Designing a minibinder against a DUF2917 domain

The surface our binder covers is made mostly of beta strands, with loops at its margins. It offers a tryptophan, several leucines and a valine, mixed with polar and charged side chains. The target is a DUF2917 domain-containing protein from Verrucomicrobiales, possibly a single domain of it, and the binder has 90 residues. All structures and binding effects described here are computed, and none is measured.

Target sequence: MQTILPNSVLTRFFTKDRSRPQIRRTELSSRGLLTETFSKGGGITCVRGSLWITRNGQPEDILLRAGDRLTCGRRSGFVIEALEDAVVEVVC

Starting binder: SPKYQSFAIPARKGDGYRLSDEAIRQIREQIKNAPESVRRAFQEVIEKRDASPENVRAVFKKHGLHANVLVLPEGEILNHGIRVELPPNQ

In silico complex, binder last:
Amino acid sequence: MQTILPNSVLTRFFTKDRSRPQIRRTELSSRGLLTETFSKGGGITCVRGSLWITRNGQPEDILLRAGDRLTCGRRSGFVIEALEDAVVEVVC
Amino acid sequence: SPKYQSFAIPARKGDGYRLSDEAIRQIREQIKNAPESVRRAFQEVIEKRDASPENVRAVFKKHGLHANVLVLPEGEILNHGIRVELPPNQ
Repeated sequence: MQTILPNSVLTRFFTKDRSRPQIRRTELSSRGLLTETFSKGGGITCVRGSLWITRNGQPEDILLRAGDRLTCGRRSGFVIEALEDAVVEVVC
Repeated sequence: SPKYQSFAIPARKGDGYRLSDEAIRQIREQIKNAPESVRRAFQEVIEKRDASPENVRAVFKKHGLHANVLVLPEGEILNHGIRVELPPNQ
């Protein structure tokens, strides 16, 4: 039998350690968009490509190139747009 | 959660934010299937031939839209980007 149902309940038990940052890596095609909110703060890293980032409540947008990162405090919201094929890493 | 659409405006060195005929043609192609309010806002930008961040934000606000503008140095992947928060589904 090859079918394995995901068990999100079990996963939640193992991810309750609040001292461990959660890291998500996302591939975006050119003009792909990602919205992120950081309740406890976090960071955004451009691993590959270039990102056009808008921080909610801030007038100036940010260009993040490969290798660049930014960090943010709690209650931060962002719109992240790939200007070319890109890889984004989000740490929460 | 809002939906967004971005549009690229080609800019030439030395032209500032003034739209060339070629930029206008490319804008018209990109907006052809955009919501009517977005098309109307771009039409006003085209009529003024002024893609400056200040003008774009003001024109879009007049049409009930929120737009972000990013201007990149010449020779980058996107010289002049306009990202619009789309109106709710209708």

The binder begins by presenting three strands. On the first, Y4 rests on target L33 and V79, and S6 hydrogen bonds to target E81. On the second, N68 meets target T54, L70 covers target W52 and D61, and L72 lies against target L63. The third carries L78, against target W52 and L83, and R83, whose contacts we meet shortly. Each mutant is built from the running best and compared with it. Mutations always refer to the binder.

The model says L72→A with R83→Q greatly weakens the interface. Binder R83 normally lies across target W52 and V79, hydrogen bonds to T54 and the W52 backbone, and forms a salt bridge with E81. Glutamine is shorter and uncharged, while alanine at 72 has little reach toward target L63. No reliable pose emerges, and either loss could be responsible.

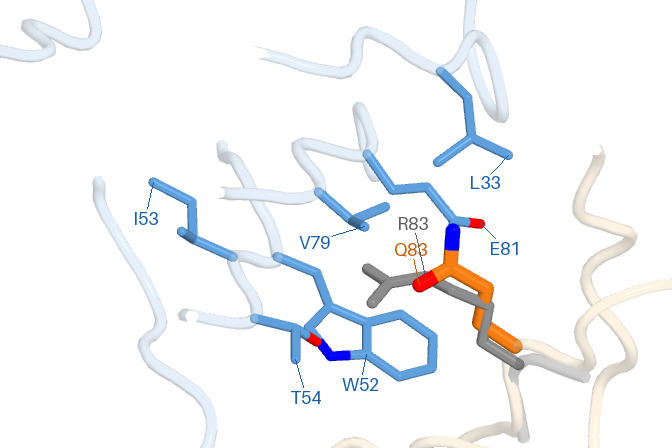
R83→Q laid onto the earlier pose near target W52, T54, V79 and E81, with the old side chain gray, the new one orange and target residues blue. Each close-up shows one of several predicted models, with close polar atoms joined by dashes; only those that persist from model to model count as bonds in the text.

If K13→E and N68→R go ahead, the running best is expected to be roughly matched as a binder. Loop position 13 makes no lasting contact either way. Arginine at 68 keeps target T54 and adds packing on W52 and P59, hydrogen bonds to the Q58 and P59 backbone, and a salt bridge with D61. Notice that extra contacts need not bring a predicted gain. The starting design stays.

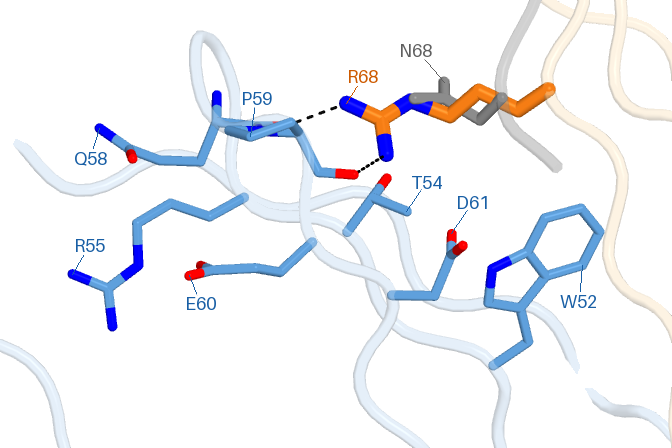
N68→R beside target W52, T54, Q58, P59 and D61.

Honestly, the V69→A, L70→Y mutant looks like a large step backward in the prediction. Binder V69 only grazes target D61, but its neighbor L70 sits on W52 and D61. A rigid, hydroxyl-bearing ring may fit poorly there, or trimming the valine may unsettle the strand. The model cannot place this mutant with confidence, so both readings remain open.

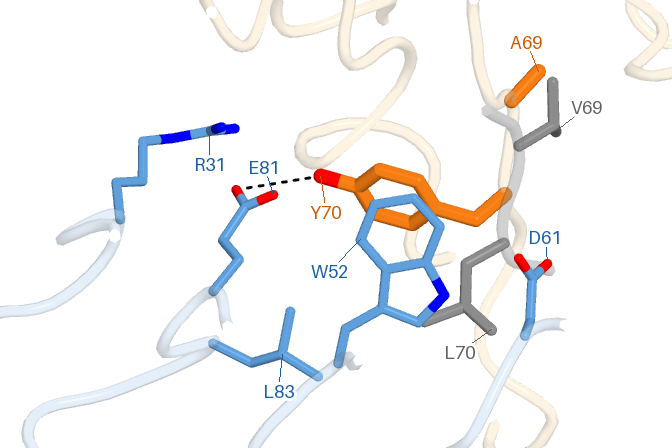
L70→Y and V69→A near target W52, D61 and L83.

For the E76→K, I77→M variant, predicted binding strength shrinks sharply, and no dependable pose is found. Binder E76, in a loop, forms a salt bridge with target R65, so lysine would put like charges together. I77, on the third strand, hardly meets target L83. Repulsion is a plausible cause, although the methionine could also matter.

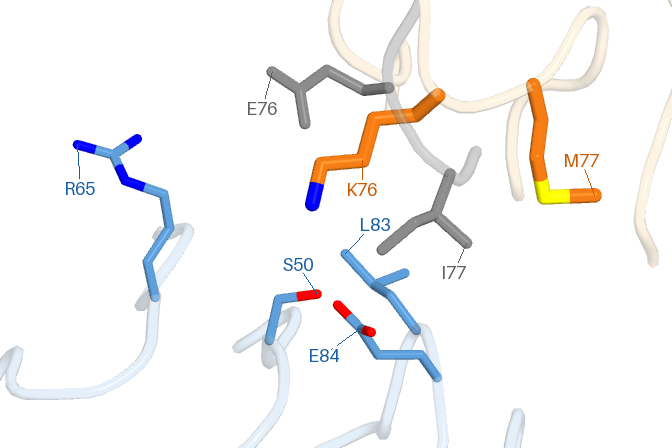
E76→K and I77→M near target R65, L83 and E84.

With E76→Y and R83→V in place, computed binding falls steeply. These mutations remove the charges that pair with target R65 and E81. Valine also lacks the length and the side-chain donors with which R83 reaches target T54 and the W52 backbone. The complex is left without a trustworthy arrangement.

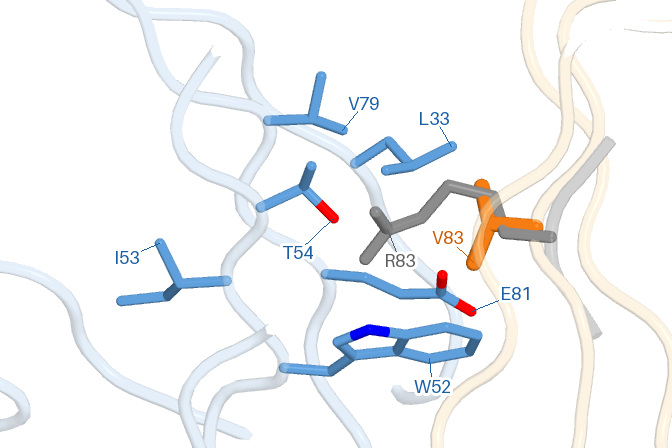
R83→V laid onto the earlier pose near target W52, T54, V79 and E81.

After L72→V and I77→K, the binder likely binds far more loosely, according to the model, which settles on no clear pose. Valine shortens the side chain facing target L63. Lysine replaces an isoleucine that only brushes target L83, so lost contacts explain little there, and a disturbance of the binder's own packing is possible.

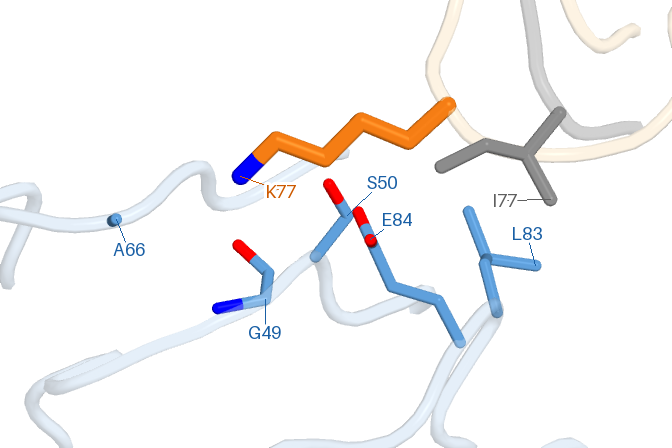
I77→K laid onto the earlier pose near target S50, L83 and E84.

The model says Q30→M with N68→S weakens the interface, though less severely than the mutants just discussed. Binder Q30, on the first helix, has no steady partner in this design. Serine at 68 may be too short to preserve the contact with target T54, but the pose is too uncertain to check. The starting design is still the running best.

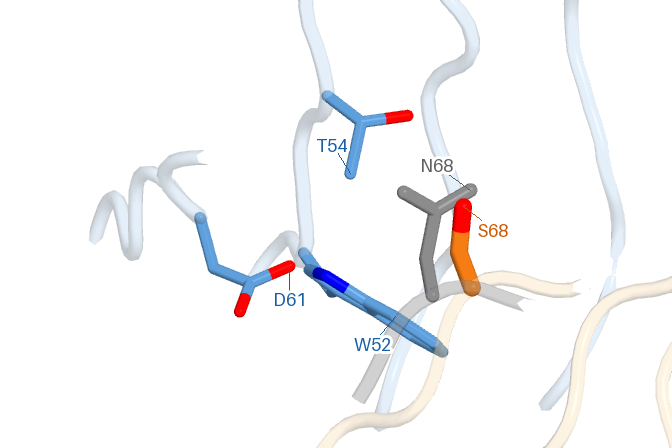
N68→S near target W52, T54 and D61.

If L72→Q and G81→R go ahead, the running best is predicted to be outperformed by a wide margin. Glycine at binder position 81, on the third strand, scarcely reaches target W52. Arginine packs on target W52 and L83, forms a salt bridge with E81, and hydrogen bonds to the backbone of A82 and L83. Its hydrocarbon stem suits the nonpolar surface, and its charged tip suits the oxygens alongside. Q72, meanwhile, only skims target L63 and L83.

The pose also shifts. Binder Y4 gains target T35, binder S6 and Q30 engage target R31, and the bridge from binder E76 to target R65 disappears, so that bridge is dispensable in this pose. The arginine is the likelier source of the gain, although it is not tested alone. Both mutations carry forward.

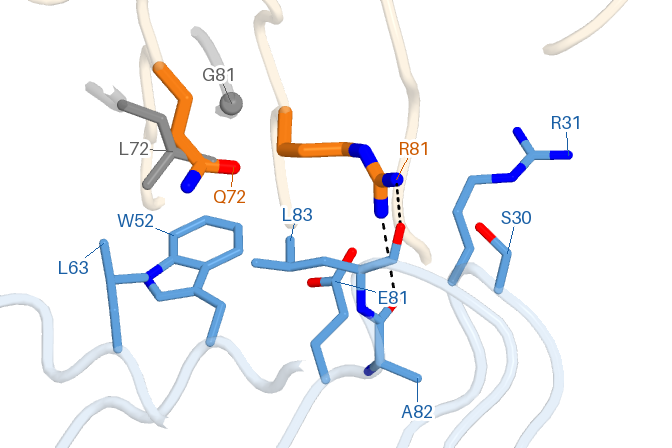
G81→R and L72→Q among target W52, L63, E81, A82 and L83.

Honestly, the F7→I, N68→R mutant looks like an improvement in the prediction. Position 7, on the first strand, barely meets target R31 with either side chain. In the shifted pose N68 rests on target W52, and arginine extends this to T54 and P59 while hydrogen bonding to the Q58 and P59 backbone. Binder Y4 picks up target L33, and binder A8 and Q30 pack on target R31, though Q30 gives up its hydrogen bond. N68→R appeared earlier in a neutral pair, so the new pose or the isoleucine may make the difference. This mutant becomes the running best.

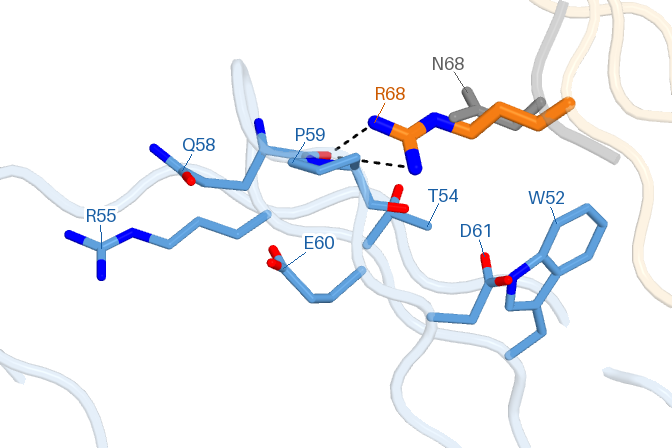
N68→R beside target W52, T54 and the loop residues Q58 and P59.

For the L70→W, R83→M variant, the computed strength of binding shrinks drastically, with no credible pose. Binder L70 now nestles among target W52, D61, L63 and L83, where tryptophan may be too bulky. Methionine at 83 could mimic the stem of arginine, but it cannot replace the polar bonds to target T54, E81 and the W52 backbone.

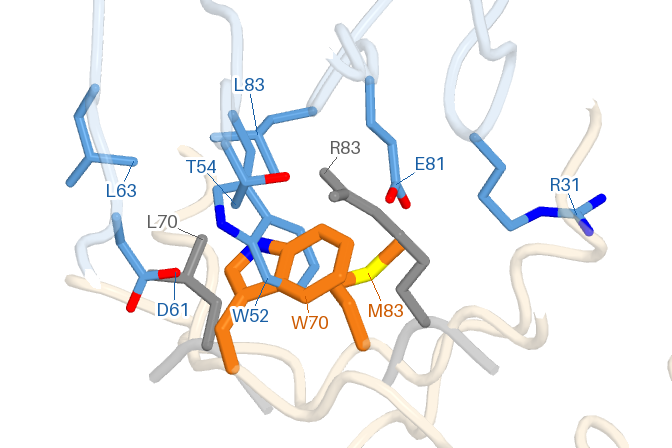
L70→W and R83→M laid onto the earlier pose near target W52, T54, D61, L63 and E81.

With I7→A and L70→Q in place, predicted binding falls a long way. Here we do have a pose to read. A7 loses the faint touch on target R31, and Q70 keeps target W52 but lets go of D61, L63 and L83. Binder R83 also loses its hydrogen bond to the target W52 backbone, and binder S6 and R68 shed some packing, although Q30 regains its bond to target R31. A polar amide probably fills this largely nonpolar site less well than leucine, but A7 may contribute.

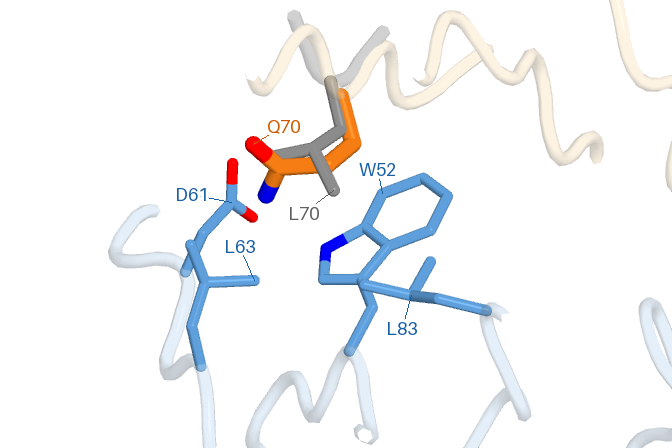
L70→Q among target W52, D61, L63 and L83.

After Q72→E and R83→K, the binder likely binds much more loosely, and the prediction offers no firm pose. Q72 lies on target L63, and glutamate would bring a negative charge to that leucine, in the neighborhood of target D61. Lysine keeps the positive charge at 83 but lacks the flat guanidinium group that lets arginine bond to several partners at once. Charge alone may therefore be insufficient, though the glutamate confounds the test.

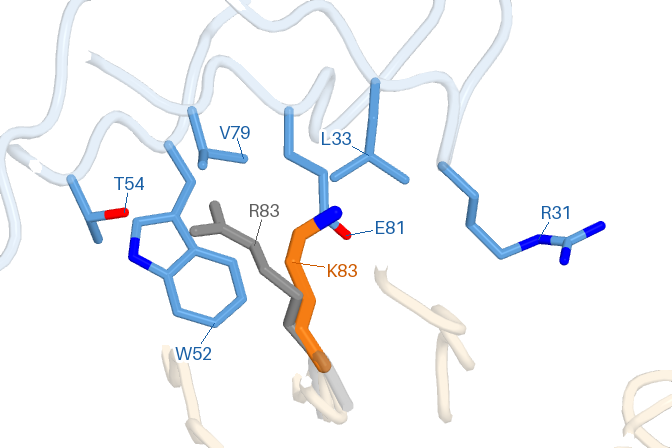
R83→K laid onto the earlier pose near target L33, W52, T54, V79 and E81.

The model says R68→K with Q72→R strengthens the interface. K68 keeps the packing on target W52 and T54 but releases Q58 and P59. R72 rests on target L63, as glutamine did, and binder Q30 recovers its hydrogen bond to target R31. These contacts do not readily explain the gain, though they suggest that gripping the target loop is optional. Both mutations join the running best.

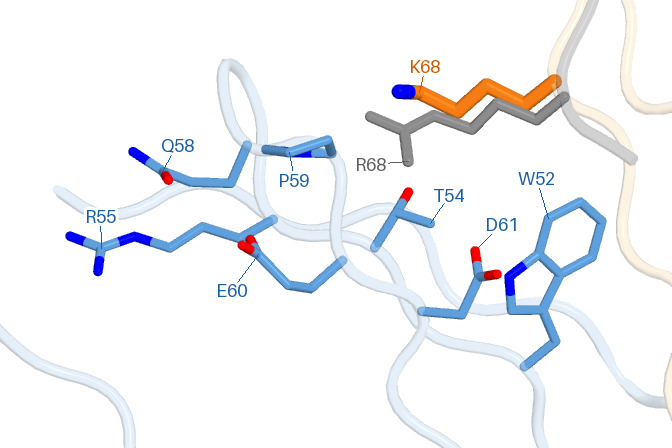
R68→K near target W52, T54, Q58 and P59.

If N79→I and R81→Y go ahead, the running best is expected to remain by far the better binder. Binder N79 is only marginally in touch with target L83. R81, by contrast, packs on target W52 and L83, pairs with E81, and hydrogen bonds to S30 and the A82 and L83 backbone. Tyrosine offers a ring but neither the charge nor the spread of donors, which probably accounts for the lack of a convincing pose.

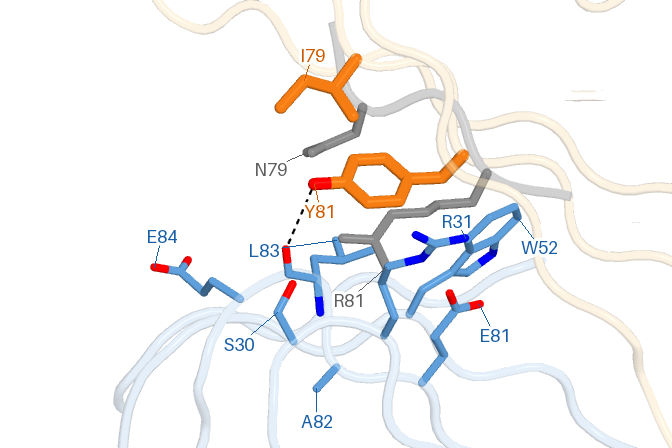
R81→Y and N79→I near target S30, W52, E81, A82 and L83.

Honestly, the V69→H, R83→Q mutant looks like a major step backward in the model. Binder V69 lies at the fringe of target W52 and D61, while glutamine at 83 again forfeits the salt bridge to target E81. No stable placement is found. Every replacement of R83 has fared this way, which points to the arginine even though each came with a second mutation.

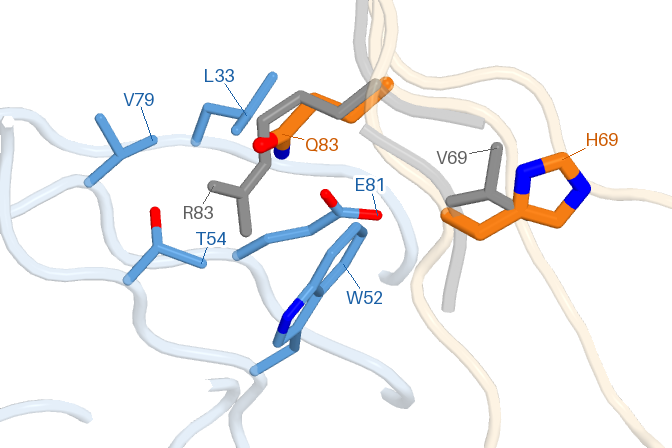
R83→Q and V69→H laid onto the earlier pose near target W52, T54, V79 and E81.

For the A8→S, K68→H variant, predicted binding strength shrinks markedly. Histidine still packs on target W52 and T54, as lysine did. The visible damage is on the binder's first strand, where S8 loosens from target R31, and S6 loses its backbone hydrogen bond to R31 and its packing on R31 and E81. Serine may disturb this strand, or the loss of charge at 68 may matter.

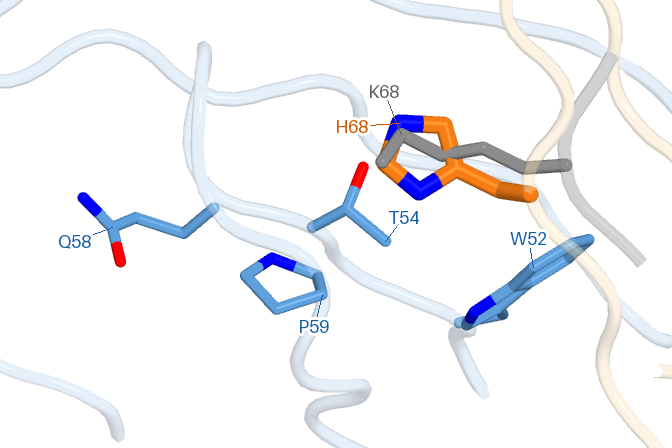
K68→H near target W52, T54, Q58 and P59.

The best design overall is therefore the one reached with R68→K and Q72→R. It differs from the start by F7→I, N68→K, L72→R and G81→R, has a confidently modelled interface, and is predicted to bind far better.

Final binder: SPKYQSIAIPARKGDGYRLSDEAIRQIREQIKNAPESVRRAFQEVIEKRDASPENVRAVFKKHGLHAKVLVRPEGEILNHRIRVELPPNQ

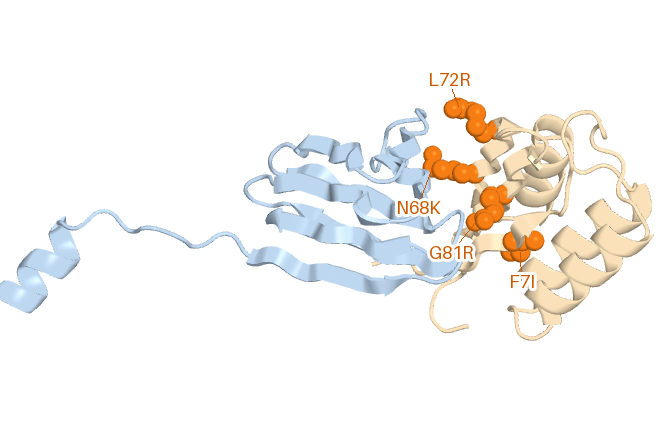
The final complex, with the target pale blue, the binder pale orange and the side chains that differ from the start as orange spheres.

So what does this target want? The predictions favor a binder that surrounds target W52. Arginines at binder positions 81 and 83 lay their stems on it, both pair with target E81, and both donate hydrogen bonds to the target backbone. Leucine at 70 fills the space among target W52, D61, L63 and L83. Long, flexible, positive side chains suit the flanks, with lysine at 68 over target W52 and T54 and arginine at 72 over target L63. Binder Y4 covers target L33, T35 and V79, while binder S6, A8 and Q30 hold target R31.

The predictions disfavor replacing either central arginine, even with lysine at 83, and putting an aromatic or polar residue at 70. They also caution against short or acidic side chains at 72, serine or histidine at 68, and serine at 8. Because every mutation came in a pair, these preferences are inferences, and the best supported are to keep R83 and L70.